# Nanobody substitutions against DNA-3-methyladenine glycosylase

The target was DNA-3-methyladenine glycosylase.

Target sequence: MDREELLAQMIATPAIDRDFNDWPEVLANYAECLVALQPRLPPEELERLVRVGADFYRTLARAEQYRHMSVWDEQQP

Starting nanobody, numbered sequentially rather than by an antibody scheme: QVQLQESGGGLVQAGGSLRLSCAASGYTEVIYEMGWYRQAPGKEREFVAAINNLGNTNYADSVKGRFTISRDNAKNTVYLQMNSLKPEDTAVYYCAARVISLRGKTYWGQGTQVTVSS

The two are predicted to dock like this:
């Protein structure tokens, strides 16, 4: 399976209906997948996957900053 | 669990300055953004400022140019430098922390009183 076939599979896979403000949960789920896989991965492969997560974090945090979303309003006690 | 402790509040004359601190402890979750809200008597809690782990900052329009948020990268501690204080800045200031977790969560401090006299 090549990259384009895998991307098509990701797009076609049913996913939880999430709001943009749920991006921290998505990233946390990705990290949980890596925890489960870690014992079977060479260290250099894990390092590559961690870099993918870092790119997601930076992209999503930047997008959140630009949107200036009312995330803080929803989190009032 | 995350515990947040604010300090640095107090009484100050209009035009003066205060520096608030918020230290995070007891955490097993990854904190990625910290910030400040304030609540004056009889009013809704309002956003003041926030900073994330990338150094990006946001400010409420009412405090831009007067307040500066910063963080100590080593300590999960955030600071709010408040300059040119006005009586309308009088409020309880609450520290908040957002975490990366499976359930999405924000933690709040107990608050620190800031009183600006005219």
């Amino acid at each position: 399976m090549d990259r384009e076939e895998l991307l098509a599979q990701m797009i076609a896979t049913p996913a939880i209906d999430r709001d943009f403000n749920d991006w921290p949960e998505v990233l946390a789920n990705y990290a949980e997948c890596l925890v489960a896989l870690q014992p079977r991965l060479p260290p250099e492969e894990l390092e590559r996957l961690v870099r993918v997560g870092a790119d997601f974090y930076r992209t999503l945090a930047r997008a959140e900053q630009y949107r200036h979303m009312s995330v803080w309003d929803e989190q009032q006690p | 669990q995350v515990q947040l402790q604010e300090s640095g509040g107090g009484l100050v004359q209009a035009g003066g300055s205060l520096r608030l601190s918020c230290a995070a402890s007891g955490y097993t979750e990854v904190i990625y953004e910290m910030g400040w809200y304030r609540q004056a008597p009889g009013k809704e809690r309002e956003f003041v400022a926030a900073i994330n782990n990338l150094g990006n900052t946001n400010y409420a329009d009412s405090v831009k140019g007067r307040f500066t948020i910063s963080r100590d990268n080593a300590k999960n501690t955030v600071y709010l430098q408040m300059n040119s204080l006005k009586p309308e800045d009088t409020a309880v200031y609450y520290c908040a922390a957002r975490v990366i977790s499976l359930r999405g969560k924000t933690y709040w401090g107990q608050g620190t009183q800031v009183t600006v006299s005219s």

All structures and binding effects described here were predicted by a model, and none is an experimental finding.

## The nanobody's CDR3 and CDR2

The first variant carried R98Y in CDR3. The starting design could not be placed reliably on the target, so Arg98 had no known partners. The variant was predicted to bind worse, and it too lacked a dependable pose that might have explained why.

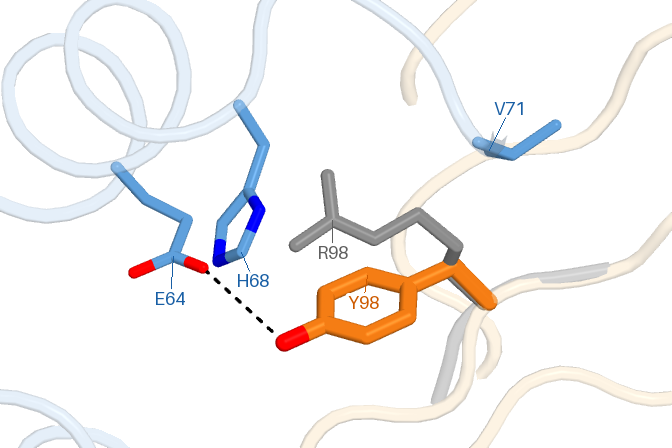
R98Y near target Glu64, His68 and Val71, with the old binder laid onto the new pose, the old side chain gray, the new one orange and target residues blue. These views use one predicted model apiece and draw its polar contacts as dashes; some don't hold up in repeat predictions, and the text doesn't count them.

N58T/R98T changed CDR2 and CDR3 together, again with no starting contacts to go on. It was inferior by the score. Its placement stayed uncertain, and neither threonine could be singled out.

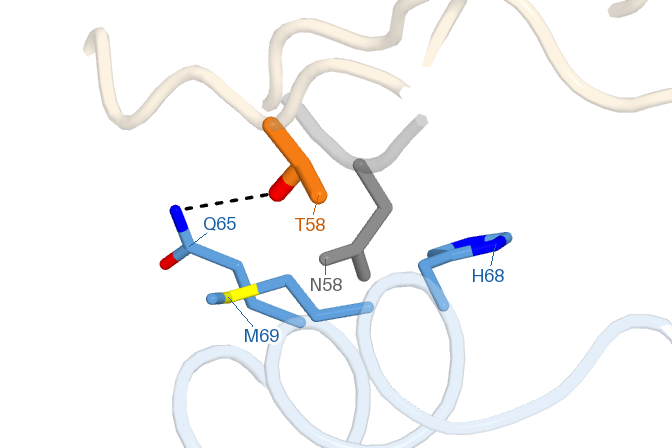
N58T beside target Gln65, His68 and Met69.

N58D/T106D put acids into the same unplaced loops and was predicted to be neutral. Asp58 grazed target Gln65, His68 and Met69, while Asp106 found no lasting partner. The starting design remained the running best.

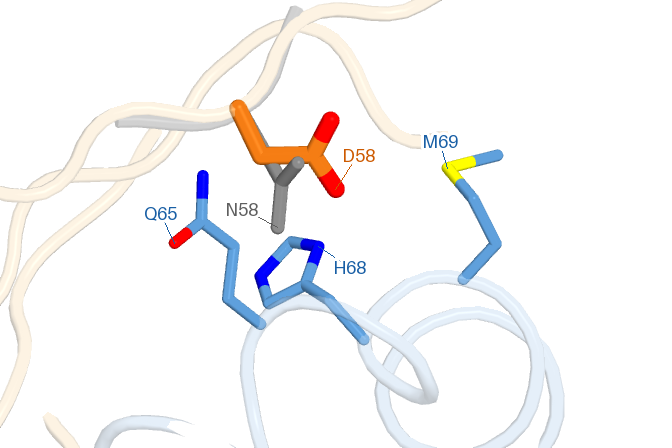
N58D beside target Gln65, His68 and Met69.

## The helical surface around target Trp23, Ala28 and Tyr57

Y32H/T57K replaced residues in CDR1 and CDR2 whose contacts were likewise undefined. Predicted binding was far stronger, and this variant became the running best. His32 sat against target Trp23 and Tyr57 and hydrogen-bonded to Tyr57 and Glu64, whereas Lys57 only brushed target Gln65. A compact ring able to both pack and hydrogen-bond looked the likelier contributor, although the two substitutions came together.

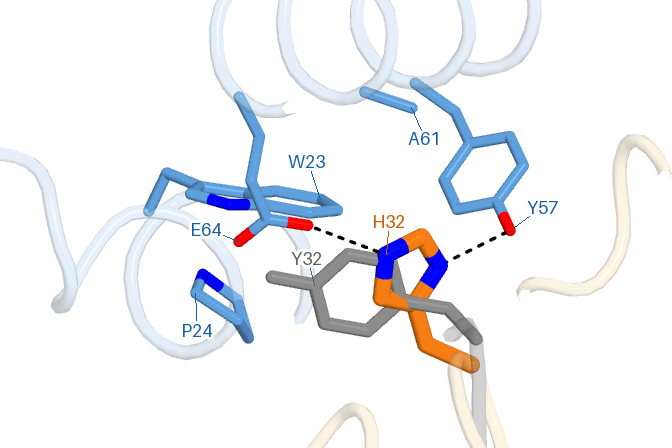
Y32H among target Trp23, Pro24, Tyr57, Ala61 and Glu64.

I100Y/L102N altered two CDR3 hydrophobes. Ile100 had rested on target Trp23, Pro24, Leu27 and Ala28, and Leu102 on Ala28 and Asn29. The model judged the variant much less likely to bind and could no longer place it with confidence. This largely nonpolar patch may have been a poor home for a bulky phenol, a polar amide or both.

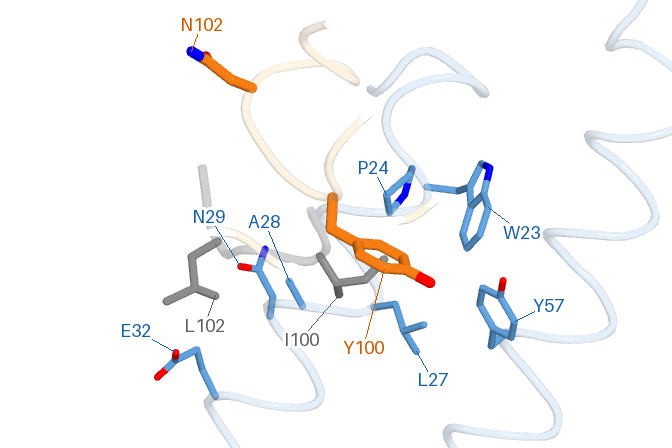
I100Y/L102N against target Trp23, Pro24, Leu27, Ala28, Asn29, Glu32 and Tyr57.

K57Q removed the charge from a lysine that had just reached target Gln65. Predicted binding was essentially unchanged, and the running best stayed. Gln57 made the same faint contact, while the pose shifted and framework Phe47 met target Trp72. The lysine's charge therefore seemed dispensable, which pointed further toward His32 as the source of the earlier gain.

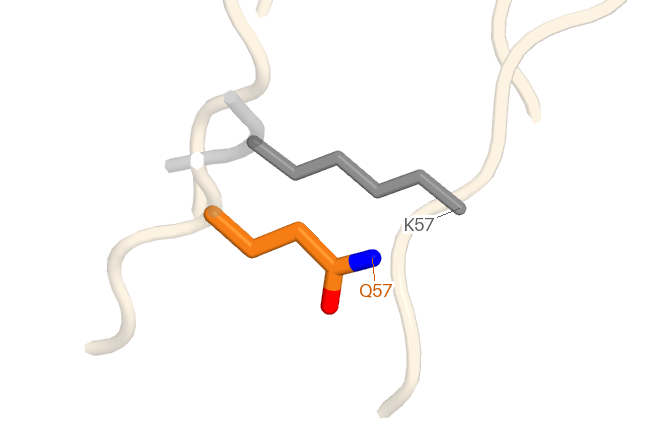
K57Q, with no target residue close enough to be drawn.

S101R lengthened a CDR3 residue that had skimmed target Pro24, Glu25 and Ala28. The substitution was predicted to be deleterious. Arg101 only grazed Glu25 and Ala28, forming no salt bridge. Nanobody Ile100 exchanged target Ala28 for Tyr57, CDR2 rearranged its contacts, and nanobody Gly104 lost its backbone hydrogen bond to Glu25. The larger side chain probably unsettled the loop.

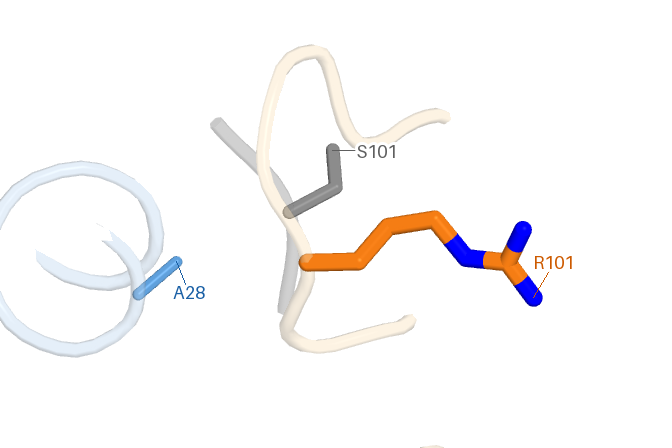
S101R next to target Ala28.

H32L tested the histidine that packed on target Trp23 and Tyr57 and bonded to Tyr57 and Glu64. It was far inferior by the score. Leu32 kept both packing partners but could make neither hydrogen bond, and nanobody Ile100 came away from Trp23. Hydrophobic bulk alone was apparently insufficient at this position.

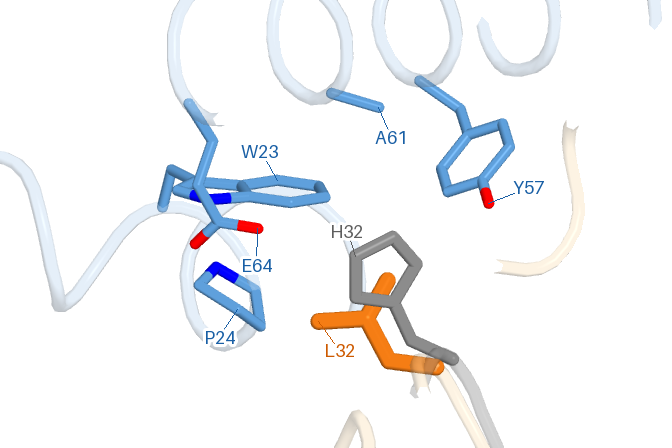
H32L among target Trp23, Pro24, Tyr57, Ala61 and Glu64.

In CDR2, N53L/L54Y replaced an asparagine lightly touching target Tyr57 and a leucine packed against it. Predicted binding weakened. Yet Leu53 now packed on Tyr57, Tyr54 spread across target Tyr57, Arg58 and Ala61, and nanobody His32 also reached Ala61. These added contacts did not explain the loss.

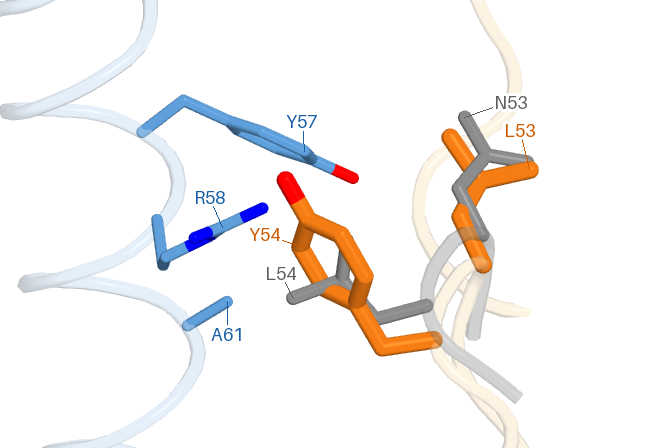
N53L/L54Y against target Tyr57, Arg58 and Ala61.

K57Q/S101Y revisited two marginal contacts, Lys57 with target Gln65 and Ser101 with target Pro24, Glu25 and Ala28. The variant was predicted to bind much worse, and its pose became unreliable. Since K57Q alone had been neutral, Tyr101 was the probable cause, again suggesting little tolerance for bulk beside Ala28.

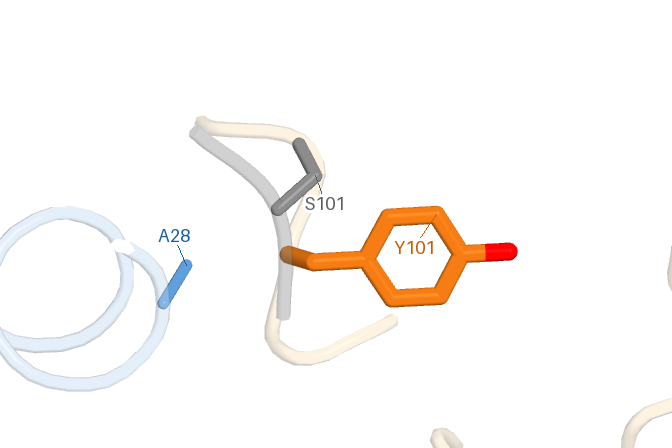
S101Y next to target Ala28.

## Around target Glu25, Glu64 and Gln65

N58G/G104M came next. Asn58 had hydrogen-bonded to target Gln65 and leaned on His68, while Gly104 had bonded to target Glu25 through its backbone. By the model, this variant was less likely to bind. Met104 kept that bond and added packing on Glu25, and framework Phe47 and Trp108 reached target Trp72 and Pro77, respectively. Gly58, however, retained only a trace of contact with Gln65, so losing the amide plausibly outweighed those additions.

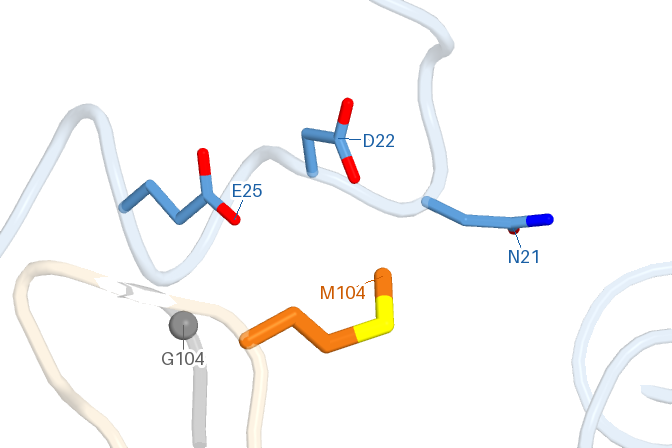
G104M beside target Asn21, Asp22 and Glu25.

N56S/R98K/S101M/G104V changed residues with varied roles. Asn56 had packed on target Gln65, Arg98 had formed a salt bridge with target Glu64, Ser101 had skimmed the helix at Ala28, and the Gly104 backbone had bonded to Glu25. Predicted binding fell sharply, and no trustworthy pose remained. Keeping a positive charge at 98 did not preserve the interface, but the blame could not be apportioned.

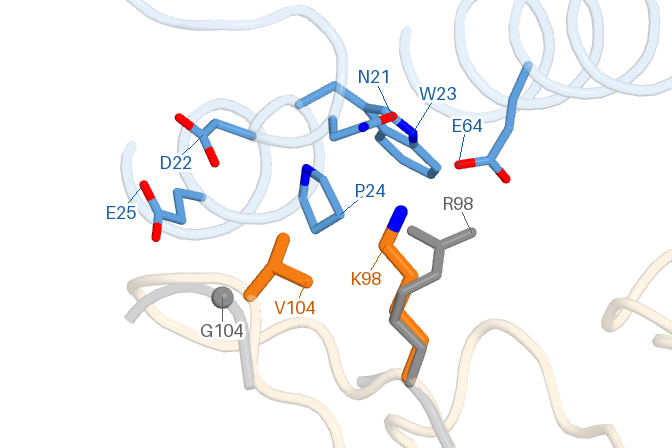
R98K and G104V near target Asn21, Asp22, Trp23, Pro24, Glu25 and Glu64, with the variant laid onto the earlier design's pose.

E33Y/V99E removed a CDR1 glutamate lying close to the like-charged target Glu64 and replaced a CDR3 valine that grazed target Pro24. The pair was predicted to be strongly deleterious and left the pose unresolved. Any relief of repulsion may have been overwhelmed by the tyrosine's bulk or by the new acid near an already acidic surface.

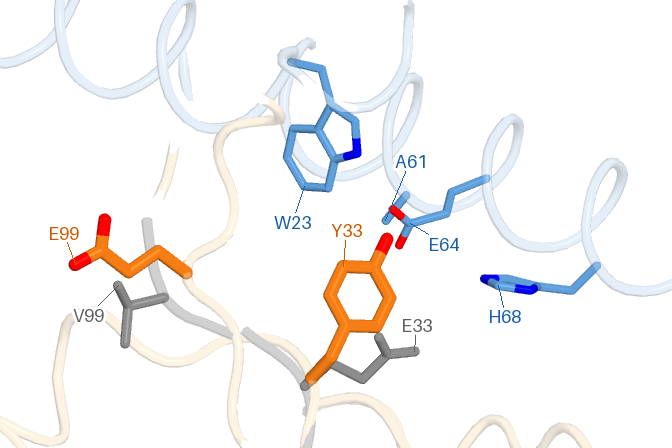
E33Y/V99E near target Trp23, Ala61, Glu64 and His68, with the variant laid onto the earlier design's pose.

H32I/S101V put branched hydrophobes in place of the histidine bonded to target Tyr57 and Glu64 and the serine near target Ala28. The variant was much inferior by the score and could not be placed reliably. Either substitution might have sufficed, since isoleucine lacks the histidine's polar ring and valine is bulkier than serine.

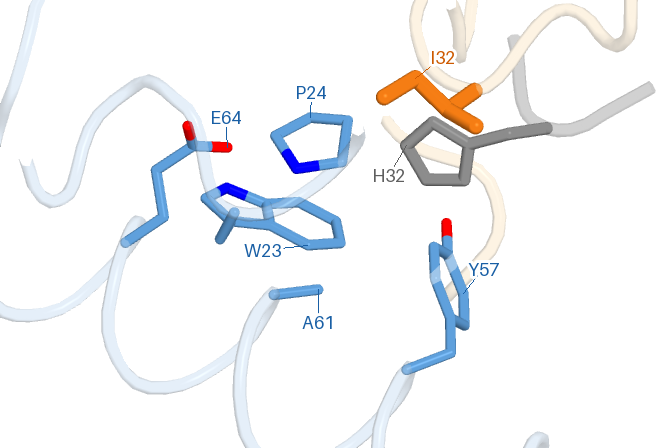
H32I among target Trp23, Pro24, Tyr57, Ala61 and Glu64.

N56D turned the CDR2 amide packed on target Gln65 into an acid of similar shape. It was predicted to bind better and became the running best. Asp56 packed on Gln65 just as before, so the contacts left the gain unexplained.

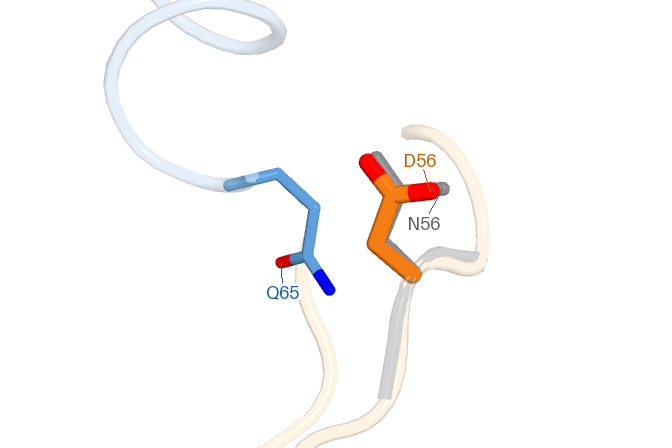
N56D against target Gln65.

## The target's C-terminal tail and the loop at Asp22

E33R/A96G/G104A/T106Y reversed the nanobody's charge beside target Glu64 and changed three CDR3 residues. Ala96 and Thr106 had made no persistent contact, and Gly104 had its backbone bond to target Glu25. The combination was predicted to be beneficial and took over as the running best.

Arg33 packed on target His68, formed a salt bridge with Glu74 and hydrogen-bonded to the Pro77 backbone. Tyr106 bonded to target Gln76 and packed on Gln76 and Pro77, while framework Tyr37 also met Gln76. Gly96 and Ala104 only brushed target Pro77 and Glu25, respectively. Nanobody Arg98 gave up Glu64 and bonded to the target's Asn21 backbone, Lys57 gained a backbone bond to target Gln65, and Ile100 left Trp23. Engaging the tail while removing a repulsion probably helped, though no substitution was isolated.

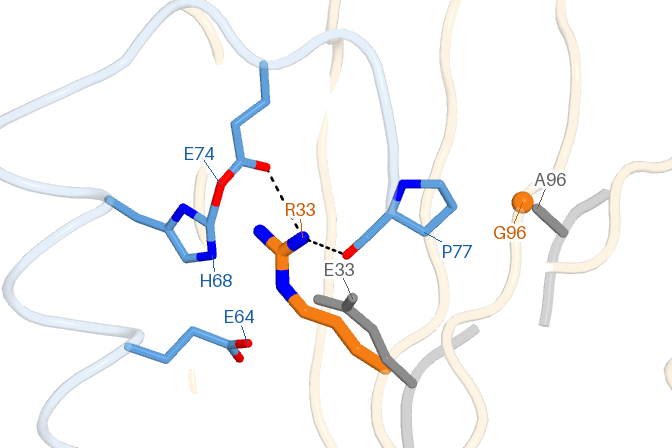
E33R and A96G near target Glu64, His68, Glu74 and Pro77.

In D56E/G96A/A97E/R98S, the outgoing Asp56 had packed on target Gln65, and Gly96 and Ala97 had grazed target Pro77. Arg98 had formed salt bridges with target Asp22 and Glu25, bonded to the Asn21 backbone and packed on Pro24 and Pro77. Predicted binding was far weaker.

Glu56 kept Gln65 and gained a salt bridge with target Arg62, but Ala96, Glu97 and Ser98 held no steady contacts. Nanobody Lys105 lost its salt bridge with Asp22, and Tyr106 its bond to Gln76, although Ile100 recovered Trp23 and Ala104 bonded to Glu25. Removing the arginine while adding an acid next door was the likeliest explanation.

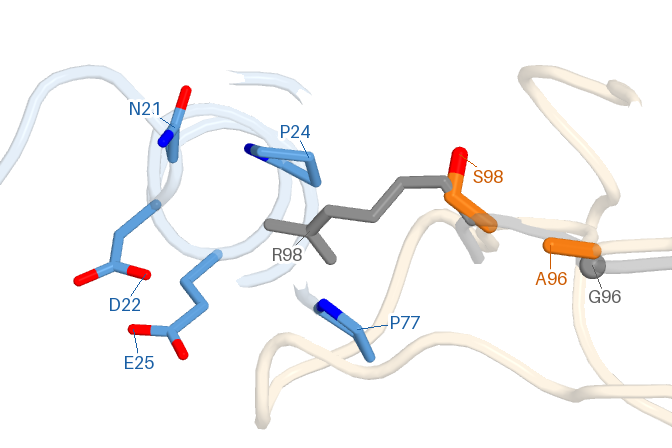
R98S and G96A near target Asn21, Asp22, Pro24, Glu25 and Pro77.

## The interface as a whole

The best design overall carried Y32H/E33R/N56D/T57K/A96G/G104A/T106Y. It had a confidently modelled interface and was predicted to bind far better than the start.

Final nanobody: QVQLQESGGGLVQAGGSLRLSCAASGYTEVIHRMGWYRQAPGKEREFVAAINNLGDKNYADSVKGRFTISRDNAKNTVYLQMNSLKPEDTAVYYCGARVISLRAKYYWGQGTQVTVSS

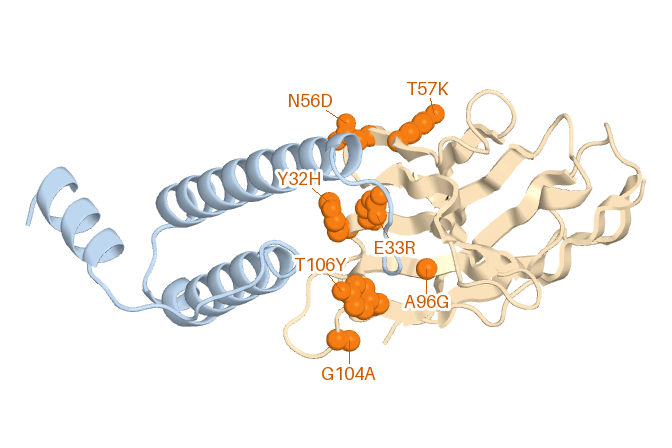
The final complex, with the target pale blue, the binder pale orange and side chains that differ from the start as orange spheres.

The predictions favored histidine at nanobody position 32, packing on target Trp23 and Tyr57 while hydrogen-bonding to Tyr57 and Glu64. Around it they favored aliphatic side chains: Ile100 and Leu102 on the helix bearing target Ala28, and Leu54 on target Tyr57 and Arg58.

Positive charge suited the acidic patches, with nanobody Arg98 facing Asp22 and Glu25, Lys105 facing Asp22, and Arg33 facing Glu74. The target's tail accepted aromatics, namely Tyr37, Tyr106 and Trp108. Near target Gln65, the model preferred aspartate to asparagine at nanobody position 56 and retained a hydrogen-bonding Asn58, while position 57 tolerated lysine or glutamine. Much of this support came from combined substitutions or modelled contacts alone.

The predictions argued against an aliphatic residue at 32, anything bulkier than serine at 101 and, less directly, removing Arg98 or placing acids beside it. Extra packing alone did not reliably improve predicted binding.